Mutational analysis of a nanobody designed against ribosomal protein bS20

The target is small ribosomal subunit protein bS20 from the Bacteroidota/Chlorobiota group.

Target sequence: MPQHVSAEKRVRQTARRRARNRFNKVMMRNALKAVNTAATKDELAENIRQATRILDRLATKGLIHKNFAANRKSKMAHKLAAMAA

Starting nanobody, numbered sequentially along its chain: QVQLQESGGGLVQAGGSLRLSCAASAAPISIYNVGWYRQAPGKERAAAAAATVGGGTTAADSVKGRFTISRDNAKNTVYLQMNSLKPEDTAVYYCAAGLVDDIDNLYWGQGTQVTVSS

All structures and effects on binding described here are computed predictions, not laboratory measurements.

Carrying G98Q/D104G, the binder is predicted to attach much less firmly. In the parent's CDR3, G98 grazes target F23 and D104 forms a salt bridge with target K61. The variant cannot be placed reliably. Glycine cannot make that bridge and glutamine may crowd the aromatic ring, but the two effects are not separated.

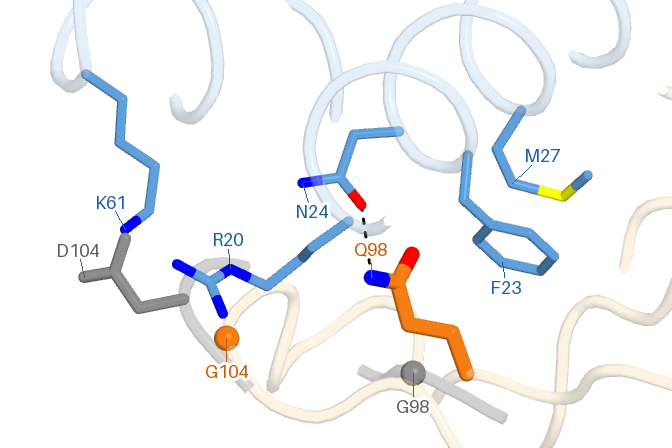
G98Q/D104G near target R20, F23, N24, M27 and K61, with old side chains gray, new ones orange and target residues blue. Throughout, dashed lines are the polar contacts of just the one model drawn; the discussion ignores those that don't recur across predictions.

In the computational screen, G35Y/T58V/G98R is predicted to weaken binding greatly, and no dependable complex emerges. The parent's G35 (CDR1) and G98 lie at the edge of target F23, where large side chains may not fit. Valine also lacks the hydroxyl with which T58 (CDR2) can hydrogen bond to target N30.

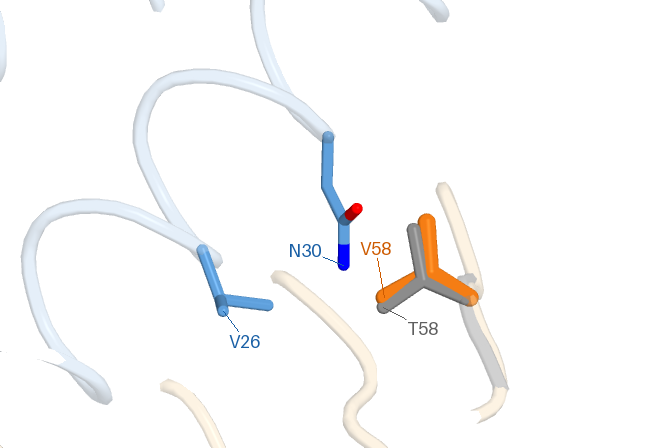
T58V laid onto the parent's pose, with target V26 and N30.

Next, G56H/I103K is examined. Predicted binding is sharply diminished, and the binder's position becomes uncertain. G56 in CDR2 only brushes target N30, whereas I103 in CDR3 rests against target N24, R57 and K61. A lysine there would plausibly be repelled by the two basic residues, although the histidine may also contribute.

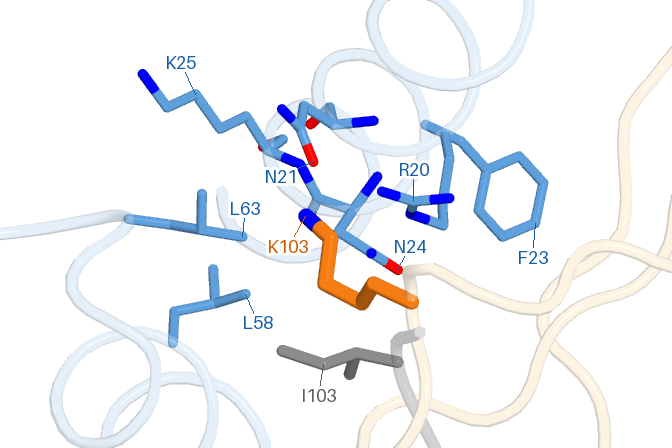
I103K laid onto the parent's pose, with target residues including R20, F23, N24 and L58.

For D101E, the computed verdict is a gain. This CDR3 residue keeps its salt bridge with target R53 but loses a backbone hydrogen bond to target R57, while framework E44 gains a salt bridge with target R22. The longer acidic side chain may let the binder settle more favorably on this basic surface. The variant becomes the parent.

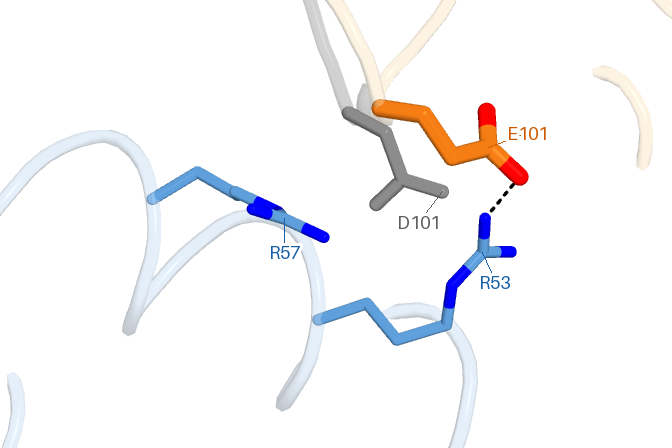
D101E with target R53 and R57.

In the T52L/T58G variant, the binder's modelled hold is essentially unchanged. In CDR2, L52 extends threonine's contact with target N30 to target M27 and A31. However, G58 and binder A50 both lack the parent's hydrogen bonds to N30. Added nonpolar contact may offset the lost polar bonds, and the parent is retained.

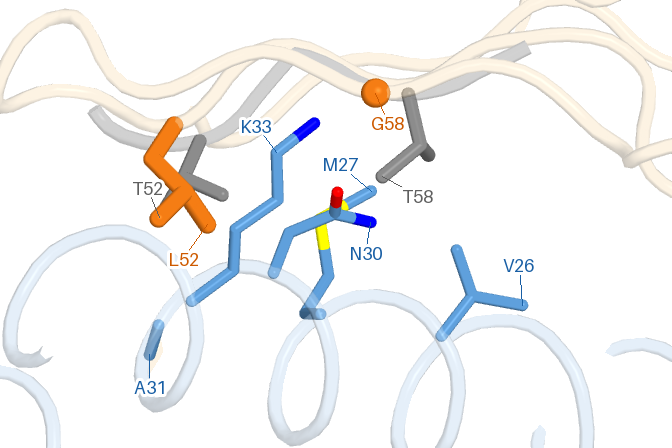
T52L/T58G with target V26, M27, N30, A31 and K33.

For G98I, the binding prediction is unfavorable. Isoleucine lies against target F23, which glycine scarcely reaches, but N33 in the binder's CDR1 loses its contact with the same ring. One contact thus replaces another, which does not by itself explain the decline. The mutation is not kept.

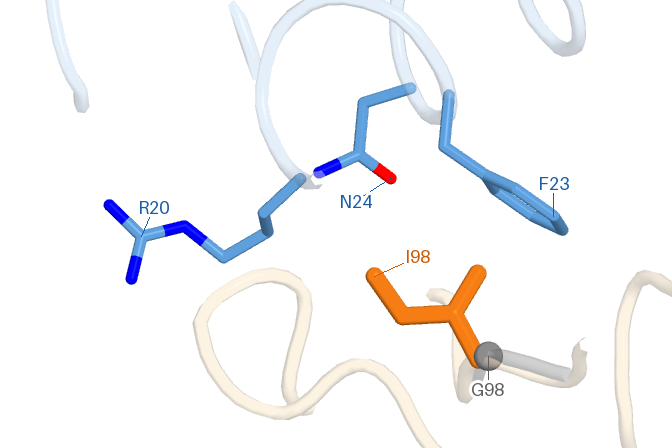
G98I with target R20, F23 and N24.

With G98L/E101Q, the binder is expected to attach far less firmly, and it finds no reliable position. Glutamine removes the charge that pairs E101 with target R53, and leucine adds bulk beside target F23. Either change could be responsible.

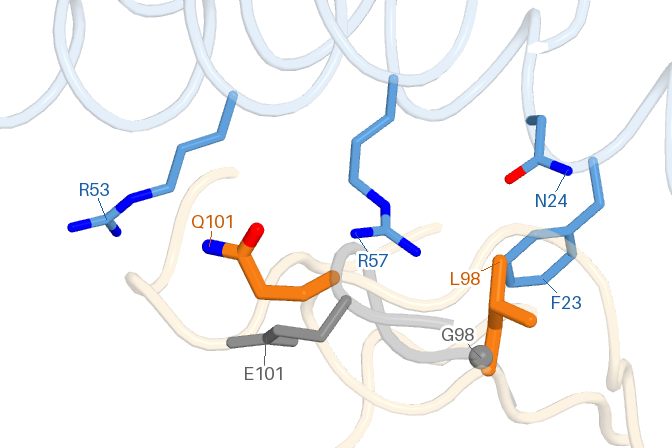
G98L/E101Q with target F23, N24, R53 and R57.

The screen predicts that N33Y/T58N weakens binding. Y33 keeps asparagine's contacts with target F23 and M27 and also reaches target I54. N58 preserves the hydrogen bond to target N30 but loses threonine's close fit against it. The wider reach of the tyrosine does not bring a net benefit in this pair.

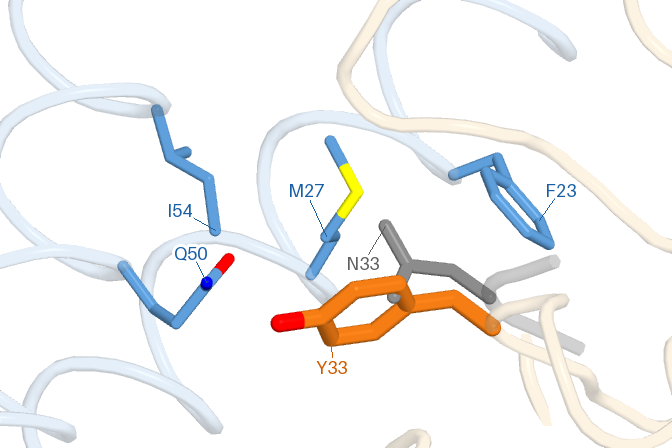
N33Y with target F23, M27, Q50 and I54.

When T57S/L106F is examined, predicted binding is diminished. In CDR3, F106 retains leucine's contacts with target R20 and F23, adds target A19 and makes a backbone hydrogen bond to target R16. Binder E101 gains bonds to target R57. Against this, S57 in CDR2 loses the backbone hydrogen bond to target K33, and binder V100 leaves target I54. These losses may outweigh the additions.

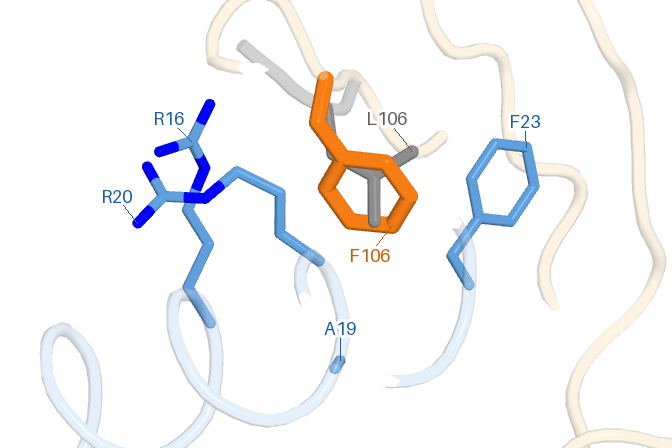
L106F with target R16, A19, R20 and F23.

The computed verdict on T52I/A97M is a loss. Like leucine, I52 adds target M27 and A31 to the contact with target N30. M97 in CDR3 remains as marginal to target F23 as alanine is. The contacts do not account for the result.

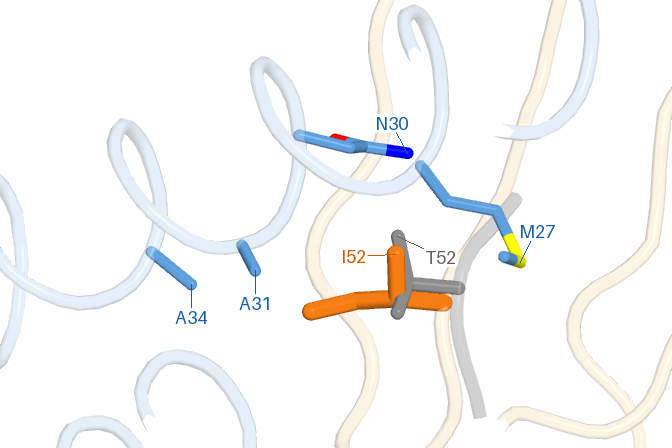
T52I with target M27, N30, A31 and A34.

In the A96F/V100F/N105E variant, the predicted hold is far weaker, with no trustworthy arrangement of the two chains. In the parent's CDR3, A96 meets target F23, V100 fits against target R53, I54 and R57, and N105 skims target R20. Two aromatic rings may overfill sites occupied by small side chains, though the glutamate's role is unresolved.

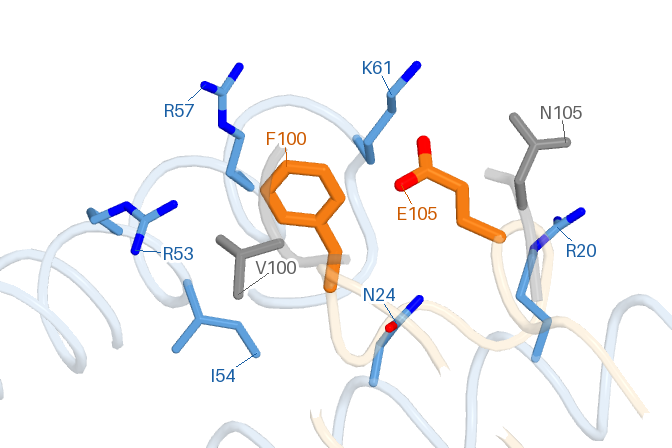
V100F/N105E laid onto the parent's pose, with target R20, N24, R53, I54, R57 and K61.

For G56L/L106M, the binding prediction is strongly unfavorable, and the complex is poorly defined. Leucine adds bulk near target N30, while flexible methionine replaces the branched side chain lying on target R20 and F23. Neither can be singled out as the cause.

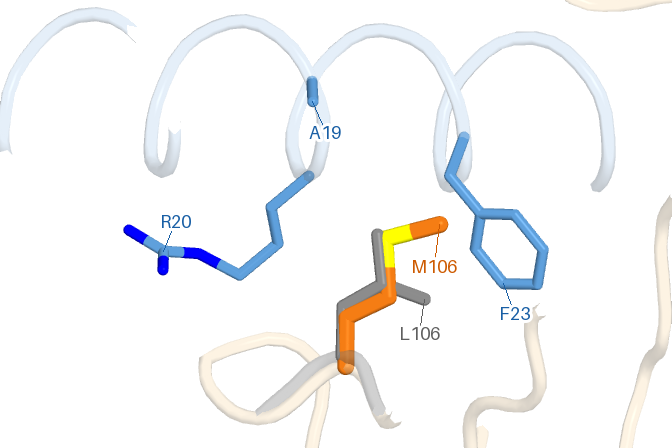
L106M with target A19, R20 and F23.

Carrying I103D alone, the binder is predicted to attach much less firmly and cannot be positioned with confidence. The parent's I103 nestles among target N24, R57, L58 and K61, with a backbone hydrogen bond to N24. Despite the nearby positive charges, the site appears to need a nonpolar side chain, probably to cover L58 and the aliphatic stems of R57 and K61.

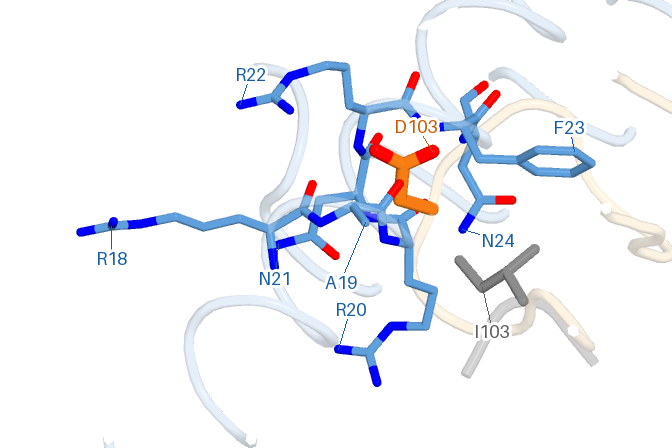
I103D laid onto the parent's pose, with target residues R18 through N24.

In the screen, T52L/G56V/T58G is predicted to strengthen binding greatly. L52 contacts target M27 and A31, and V56 reaches target A34, where glycine had only brushed target N30. Hydrogen bonds are lost from binder positions 50 and 58 to N30, and from binder T57 to target K33. Because T52L/T58G was neutral on the same parent, G56V makes the difference in this combination, probably by extending a nonpolar patch along the helix. All three mutations are carried forward.

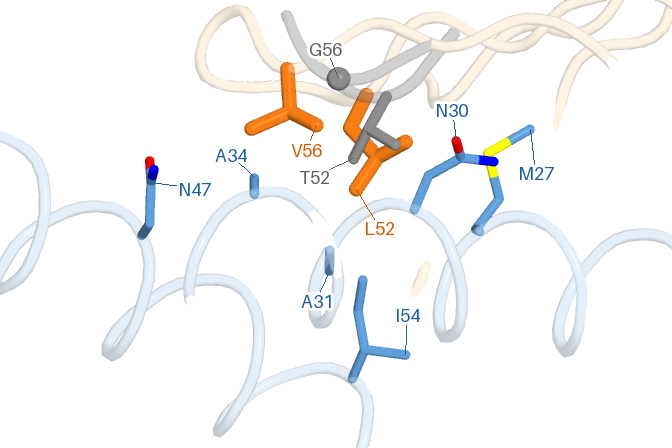
T52L/G56V with target M27, N30, A31, A34, N47 and I54.

Next, I31G/G98I is examined. Predicted binding is enhanced. Position 31 in CDR1 makes no lasting target contact before or after, and I98 again takes over from binder N33 against target F23. Binder R45 loses a backbone hydrogen bond to target R22, and binder V100 leaves target R53. Since G98I alone was unfavorable earlier, the gain may depend on a more flexible CDR1 or on the remodelled CDR2. This variant becomes the parent.

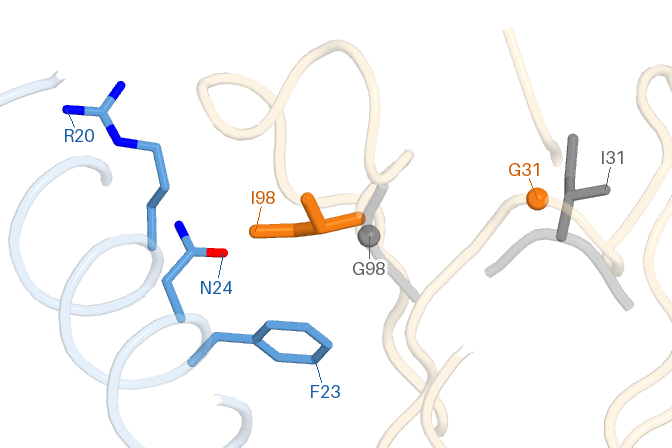
I31G/G98I with target R20, F23 and N24.

For A96R/D104T, the computed verdict is a large loss, and the binder adopts a different pose. R96 abandons target F23 for a salt bridge with target E43 and a hydrogen bond to the backbone of target T37. T104 contacts target M27 and N30, giving up aspartate's bonds to target R20 and K61. A long cation beside F23, the missing acid, or both may disfavor the original pose.

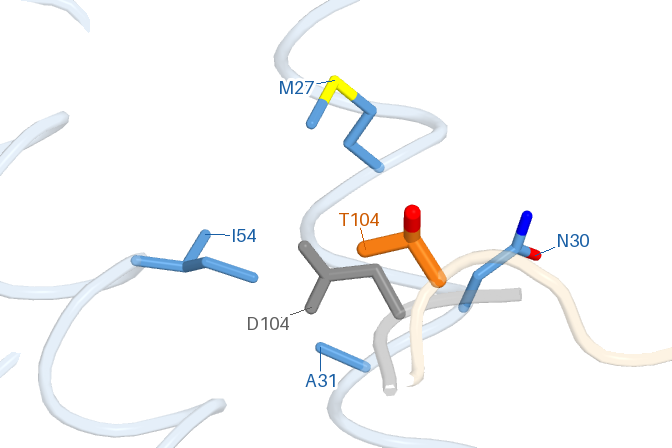
D104T with target M27, N30, A31 and I54, the old binder laid onto the new pose.

In the V34W variant, the modelled hold is weaker. Valine and tryptophan alike make only glancing contact with target F23 and M27, so the interface offers no explanation. The large ring may instead disturb the nanobody around CDR1. The parent is retained.

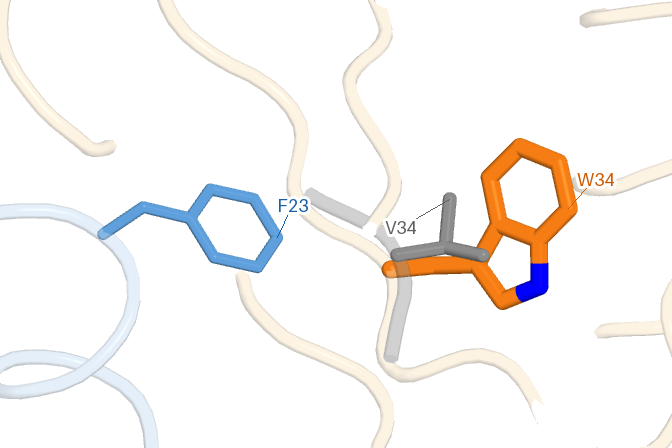
V34W with target F23.

The best design carries I31G/T52L/G56V/T58G/G98I/D101E. Its interface is modelled with confidence, and it is predicted to bind far better than the starting nanobody.

Final sequence: QVQLQESGGGLVQAGGSLRLSCAASAAPISGYNVGWYRQAPGKERAAAAAALVGGVTGAADSVKGRFTISRDNAKNTVYLQMNSLKPEDTAVYYCAAILVEDIDNLYWGQGTQVTVSS

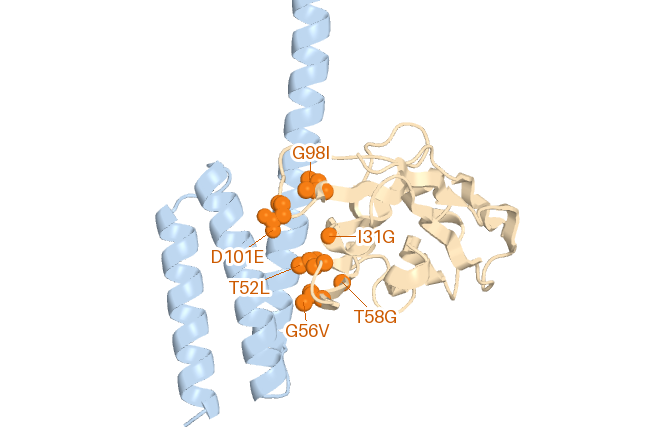
The final complex, with the target pale blue, the binder pale orange and the side chains that differ from the start as orange spheres.

The predictions favor a binder that covers the nonpolar face of the target's helices. Target F23 is central, surrounded by binder Y37, A96, I98 and L106, although isoleucine at 98 is favorable only alongside other changes. Binder N33, A50 and L52 cover target M27, and L52 and V56 continue the patch to target A31 and A34. In this setting, medium-sized aliphatic side chains are preferred to the original hydrogen bonds with target N30 and K33. Binder position 103 should stay nonpolar even among basic neighbors.

Acidic side chains suit the basic rim, with binder D104 paired to target K61 and binder E44 to target R22. Glutamate is preferred to aspartate at binder position 101, although its bridge to target R53 is not evident in the final model. The predictions argue against a charge at 103 and tryptophan at 34. Less certainly, because these changes were made only in combination, they also argue against large side chains at 35, 96 and 100, long polar ones at 98, and removal of the acids at 101 and 104.